The binder covers a broad surface of a VWFA domain-containing protein from Corynebacterium glutamicum, taking in an exposed strand edge, the neighboring strands and part of the C-terminal helices.

Target sequence: MDNATEGNDTSLSGQPINLTVVNGASDIDGSCGKALQAVEDVNLDSVASASRALASGDKQVGIAMYSTAEDNDISPMDLYADIANACEDPVVDSSDTTYTFDKLDDAPDGAVGFTLDIEVTPDNQGSTVMMIQELGNHHIIVAGLETTPEETATVFEAQRTKLEEGLAA

Starting binder, an 81-residue miniprotein: HRKMSIREYQREFQARIFGVIIEAASSDGEPIVVESFSAPASEENEALLEFLRRALFGDEDEEDDLVALFRYIFGEDASSQ

Predicted structure:
């Protein structure tokens, strides 16, 4: 069966979802470092996945849905909530890259959200908005690159509605 | 010895979470769309993949939702295409 659409980039079909947010989190001290370590190189064993990413200019939005076996004991939503709660102050890794997390109190109901601003140098900075929710054994992850929390929440809520409607059918 | 750039970080992040890599932009104005679907071969997993595919793309007139999202996110006239 053909993939539905591939852009002019590479699809990595068959790769497990890897929950890493920051590589080398062992270099970051404190509760934030521990929360980041808890997802570093952690794979979610999905039994089905479907994802879509869209890019225009500097903005990109990714939408991923994953289903796990019912005996799965990894909760990406809970792990990412730990990050959002623990990483209240900027943290710096051993390469002097600064990571600033901000928990989204206005995330959609039932979801966990945070922003992550990354400064490699003053002239080399970027932002990511992350939103994730667990609905039974299904997981919705939406990430926006250079998007606002409002823009990202709009995508997240639309995708969640579609999944919820499918589940009710 | 060089530290990873923001673009390299974002590519690795997308690869880890979404299973896709998006290179830099296409020709003017057109969004790049990359999709990925995966399930180990079995009747149960294939059915679940179809469920996820429909949830991701919708059925009937789902292009209205996508057009609205494009307009909102990119501030551009996606409906004109």

The binder's strand pairs with target residues Ser49 to Ala55, and its three helices lie against the surrounding surface. All structures and binding outcomes here come from computation, and none is measured. Each mutant is built on and compared with the baseline, the best design so far. Substituted residues always belong to the binder.

## Mutant 1: positions 10 and 14

Arginine in place of Gln10 and methionine in place of Gln14 alter the first helix. Both glutamines rest on target Leu145, and Gln14 hydrogen-bonds to target Gln60. Set against the starting design, the mutant is superior in predicted binding and becomes the baseline.

Both new residues still touch Leu145. Arg10 adds a salt bridge to target Glu146 and a hydrogen bond to the target backbone at Ser127, while Met14 gives up the Gln60 bond. The longer polar reach and the more hydrophobic cover could each contribute.

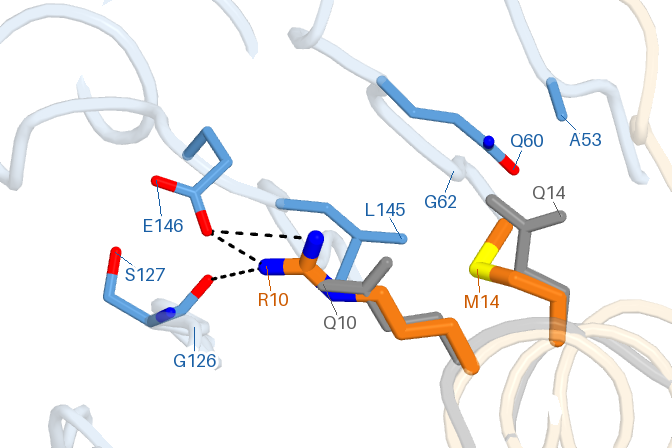
Arginine in place of Gln10 and methionine in place of Gln14 near target Gln60, Ser127, Leu145 and Glu146, with old side chains gray, new ones orange and target residues blue. Each close-up shows one of several predicted models, with close polar atoms joined by dashes; the text follows the consensus of the predictions, so the two can differ.

## Mutant 2: positions 16 and 45

This mutant has glutamine in place of Arg16, which contacts target Asn18 and Thr20, and serine in place of Asn45, which touches target Val47. Predicted binding holds steady, and the baseline stays.

Gln16 trades a hydrogen bond to Thr20 for one to target Asn23, and Ser45 bonds to the Val47 backbone. These sites appear to accept other polar groups.

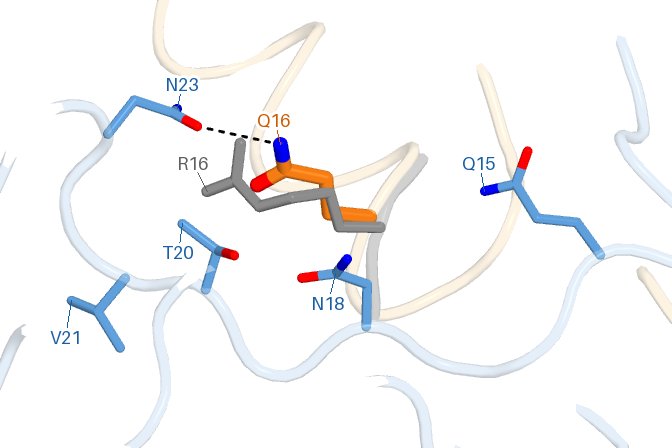
Glutamine in place of Arg16, beside target Asn18, Thr20 and Asn23.

## Mutant 3: positions 10 and 22

Glutamine returns in place of Arg10, the partner of target Glu146, together with leucine in place of Ile22, a loop residue lying on target Ala53, Leu54 and Ala55. The predicted outcome is essentially no change, so neither is kept.

Gln10 now hydrogen-bonds to Glu146, suggesting that the salt bridge is dispensable. Leu22 keeps hydrophobic contact with Ala53 and shifts toward target Asp9 and Gln60.

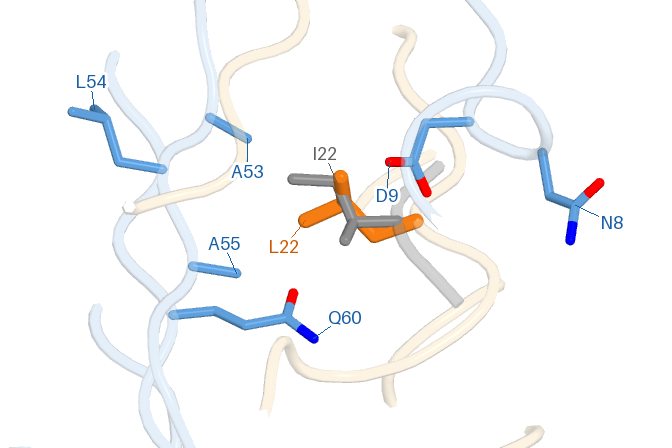
Leucine in place of Ile22, among target Asp9, Ala53, Leu54, Ala55 and Gln60.

## Mutant 4: positions 13 and 37

Leucine in place of Phe13 removes a ring from target Thr128, Met130 and Ala143, while tyrosine in place of Phe37 modifies one resting on target Ala50. This binder matches the baseline in predicted binding and is set aside.

Tyr37 stays on Ala50 and gains a backbone hydrogen bond with target Ser13. Leu13 only grazes the target, and the contacts do not explain why that costs so little.

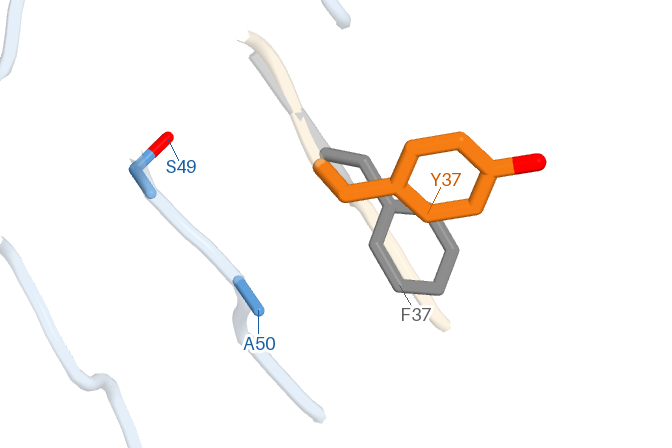
Tyrosine in place of Phe37, next to target Ser49 and Ala50.

## Mutant 5: positions 18 and 64

The substitutions are leucine in place of Phe18 and glycine in place of Asp64. Phe18 sits against target Gly62, Ile63, Ala64, Ile141 and Ala143, and Asp64 forms a salt bridge with target Arg52. Against the baseline, predicted binding proves inferior, and the pair is dropped.

Leu18 no longer reaches Ile63 or Ala143, and Gly64 makes no lasting contact. The binder loop after position 18 also loses backbone bonds to target Asn8, Thr10 and Leu12. An underfilled hydrophobic site, the missing charge pair or both may be responsible.

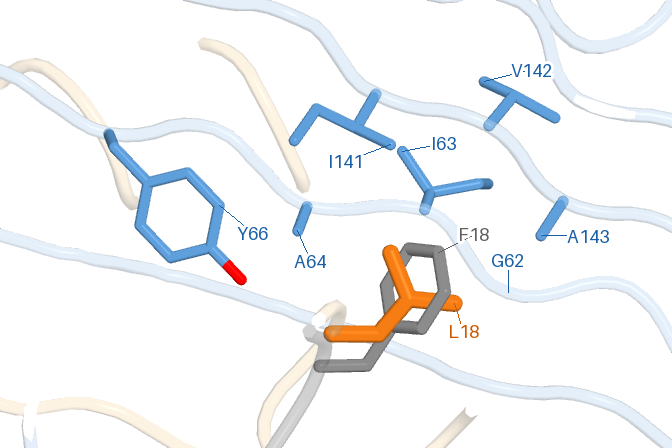
Leucine in place of Phe18, among target Gly62, Ile63, Ala64, Ile141 and Ala143.

## Mutant 6: positions 39 and 70

Proline in place of Ala39 changes a strand residue touching target Ala48. Leucine in place of Phe70 changes a third-helix residue spanning target Leu54, Ala55, Ser56 and Val61. Modelled binding stays level with the baseline, which is retained.

Pro39 touches target Gly14 instead. Leu70 keeps only Leu54 and Val61, so these hydrophobic contacts may be the ones that matter.

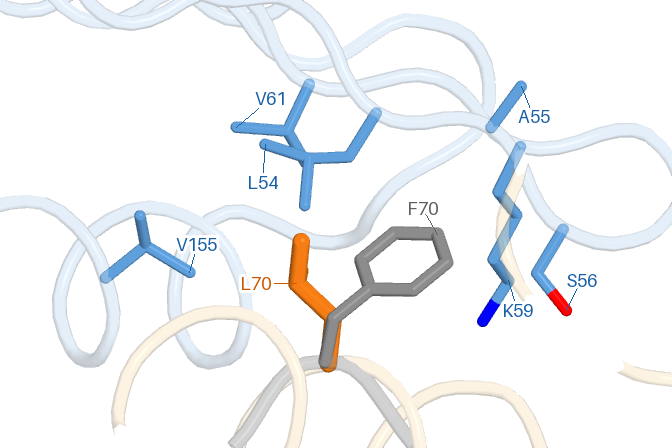
Leucine in place of Phe70, near target Leu54, Ala55, Ser56 and Val61.

## Mutant 7: positions 10 and 46

Tyrosine in place of Arg10, which engages target Ser127, Leu145 and Glu146, is combined with alanine in place of Glu46, which has no stable target contact. The expected result for binding is no real change, and the baseline stands.

Tyr10 hydrogen-bonds to both Ser127 and Glu146 and lies on Leu145, while Ala46 remains uninvolved. As with glutamine, a neutral hydrogen-bond donor seems able to replace the charge.

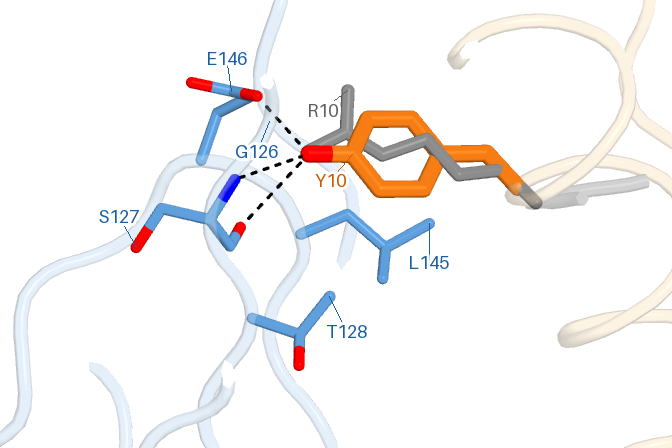
Tyrosine in place of Arg10, beside target Ser127, Thr128, Leu145 and Glu146.

## Mutant 8: positions 22 and 52

Here the binder carries serine in place of Ile22, over target Ala53 to Ala55, and methionine in place of Leu52, a second-helix residue against target Ala48, Ser49, Met65 and Tyr66. It underperforms the baseline in predicted binding and is discarded.

Met52 keeps the same partners, but Ser22 makes only glancing contact, and its loop loses backbone bonds to target Asn8, Thr10 and Leu12. Since leucine was tolerated at position 22, lost hydrophobic bulk is a plausible cause, although the substitutions are not separated.

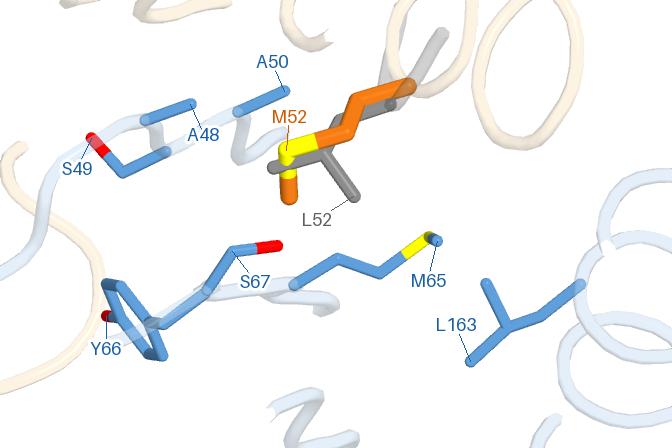
Methionine in place of Leu52, against target Ala48, Ser49, Met65 and Tyr66.

## Mutant 9: positions 9 and 14

This mutant has valine in place of Tyr9 and leucine in place of Met14. Tyr9 touches target Ile118 and hydrogen-bonds to the target backbone at Val21, and Met14 rests on target Leu145. Its computed binding is inferior, so the baseline remains.

The contacts with Ile118 and Leu145 survive, but valine cannot make the hydrogen bond, and binder Lys3 and Ile6 also lose contacts. The N-terminal end may be less well anchored, though Leu14 could share the responsibility.

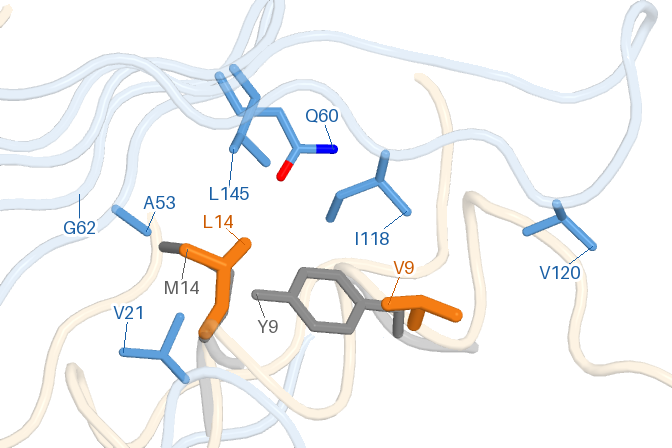
Valine in place of Tyr9 and leucine in place of Met14, near target Val21, Ile118 and Leu145.

## Mutant 10: positions 31 and 40

Isoleucine in place of Pro31 and lysine in place of Pro40 alter the two ends of the binder strand. Pro31 brushes target Ala55 and Ser56, and Pro40 touches target Val47. Predicted binding improves, and this mutant becomes the baseline.

Ile31 settles on target Leu54. Lys40 forms a salt bridge with target Asp45 and a backbone hydrogen bond with Val47. Proline has no backbone NH to donate, so replacing it probably helps extend the strand pairing, though neither substitution is tested alone.

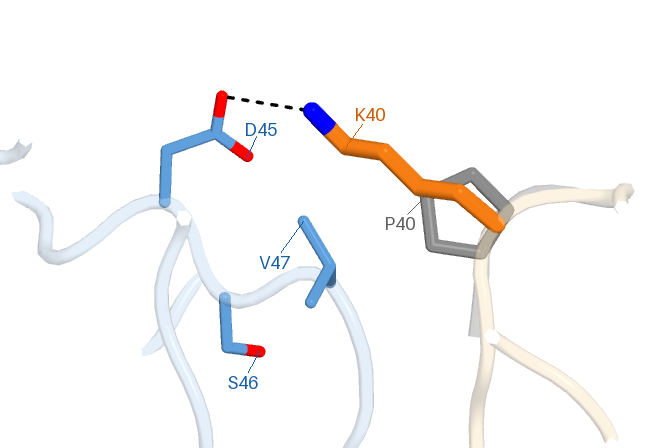
Lysine in place of Pro40, beside target Asp45, Ser46 and Val47.

## Mutant 11: positions 34 and 57

The substitutions are alanine in place of Val34, which touches target Asp9 and pairs with the backbone of target Ala53, and valine in place of Phe57, which lies on target Arg52. The predicted outcome is an improvement, and both are carried forward.

Ala34 keeps the backbone pairing but leaves Asp9, and Val57 still touches Arg52. Binder Val20 and Ile22 gain contacts with target Ala53 and Leu54, respectively. Smaller side chains may allow a closer fit, but the contacts give no clear explanation.

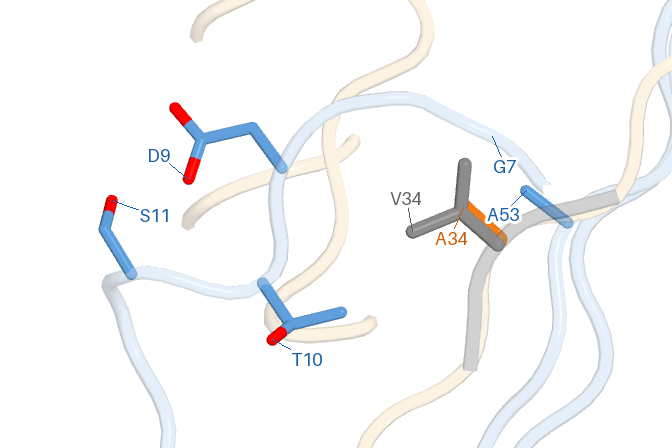
Alanine in place of Val34, near target Asp9 and Ala53.

## Mutant 12: positions 1 and 66

This binder has asparagine in place of His1, which contacts target Asn23, Gly24 and Ser95, and glycine in place of Leu66, which contacts target Leu54, Ile63 and Gln159. It equals the baseline in modelled binding and is not adopted.

Both new residues make only faint contact. The terminus may simply be peripheral, but the tolerance for losing Leu66 is unexplained.

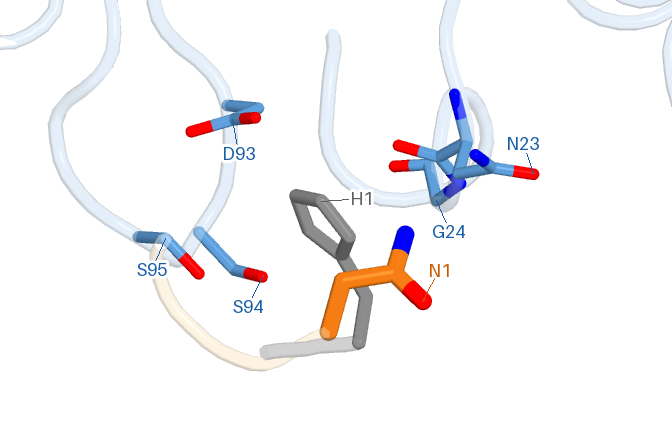
Asparagine in place of His1, near target Asn23, Gly24, Ser94 and Ser95.

## Mutant 13: positions 65 and 71

Tyrosine in place of Asp65 and glutamate in place of Arg71 change residues that form salt bridges with target Lys162 and Asp2, respectively. The mutant's predicted binding is indistinguishable from that of the baseline, which stays.

Tyr65 lies along Lys162 and hydrogen-bonds to target Gln159, while Glu71 has no persistent partner. The bridges may contribute little, or the tyrosine may compensate.

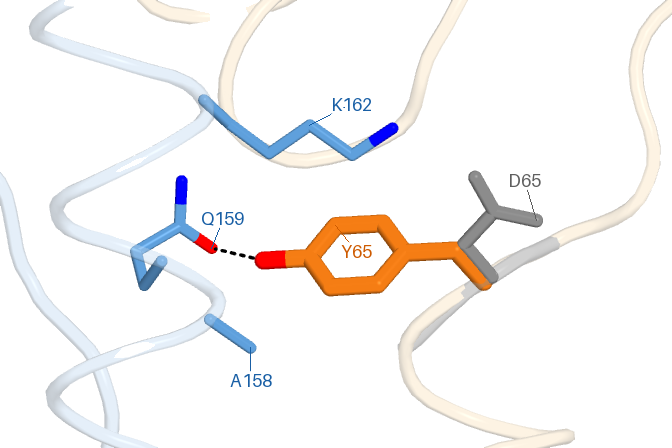
Tyrosine in place of Asp65, beside target Ala158, Gln159 and Lys162.

## Mutant 14: positions 6 and 49

Glutamate in place of Ile6 changes a residue nestled against target Ile118, Val120, Asn124 and Gln125. Valine in place of Leu49 changes one that skims target Ala48 to Ala50. Predicted binding deteriorates, and the baseline is kept.

Glu6 retains the polar partners but loses Ile118 and Val120, while Val49 remains marginal. A charge on this hydrophobic patch is the likelier cause, though it is not isolated.

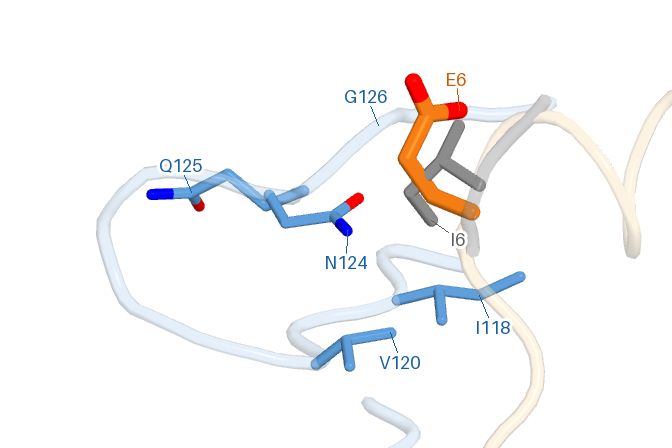
Glutamate in place of Ile6, among target Ile118, Val120, Asn124 and Gln125.

## Mutant 15: positions 30 and 34

This mutant has lysine in place of Glu30, loosely near target Asn3 to Thr5, Ala55 and Ser56, and glycine in place of Ala34, paired with target Ala53. The computed outcome is no appreciable change, and neither is kept.

Lys30 stays at the fringe, and Gly34 preserves the pairing, which suggests that position 34 contributes mainly through its backbone.

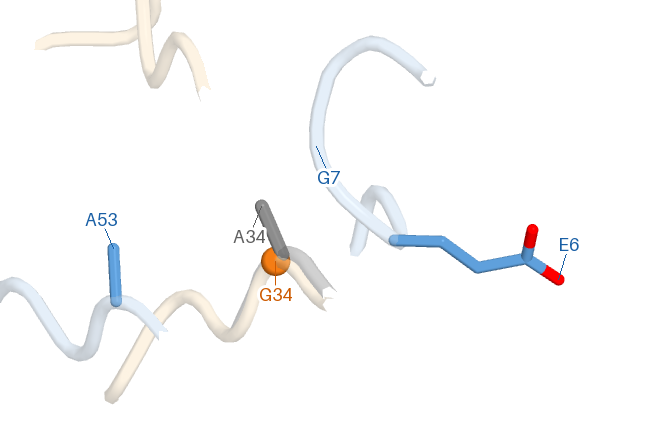
Glycine in place of Ala34, near target Glu6, Gly7 and Ala53.

## The resulting design

The best design is mutant 11: HRKMSIREYRREFMARIFGVIIEAASSDGEIIVAESFSAKASEENEALLEFLRRALVGDEDEEDDLVALFRYIFGEDASSQ

It differs from the start at Arg10, Met14, Ile31, Ala34, Lys40 and Val57. Its predicted binding is far better, and its interface is modelled with confidence.

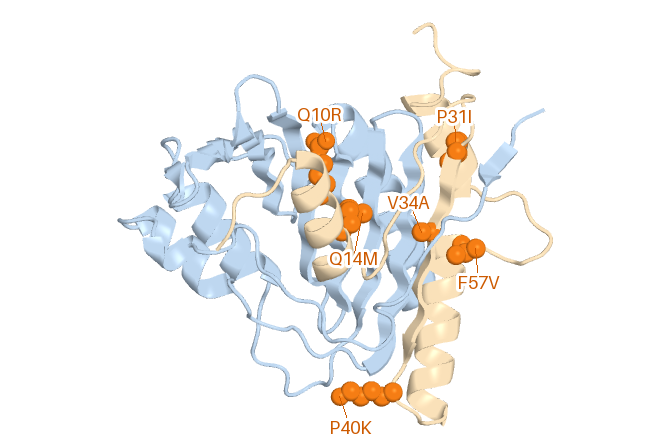
The final complex, with the target pale blue, the binder pale orange and side chains that differ from the start as orange spheres.

## What the target asks of a binder

The predictions favor a binder strand paired along target Val47 to Ala55, with a small residue at position 34 and no proline at 31 or 40. A hydrophobic residue at 31 suits target Leu54, and lysine at 40 suits target Asp45.

In and just after the first helix, they favor hydrophobic side chains at 6, 18 and 22, including a full aromatic ring at 18, along with tyrosine at 9, a hydrogen-bond donor at 10 and methionine at 14. Binder Leu52, Leu56 and Phe70 cover further hydrophobic surface around target Met65, Ile63 and Leu54, although leucine also serves at 70.

Because every substitution is tested in a pair, the cautions are provisional. The predictions argue against a charge at 6, a small polar residue at 22, and shrinking Tyr9 or Phe18. They also support keeping Asp64 opposite target Arg52, whereas the charges at binder positions 30, 65 and 71 appear replaceable.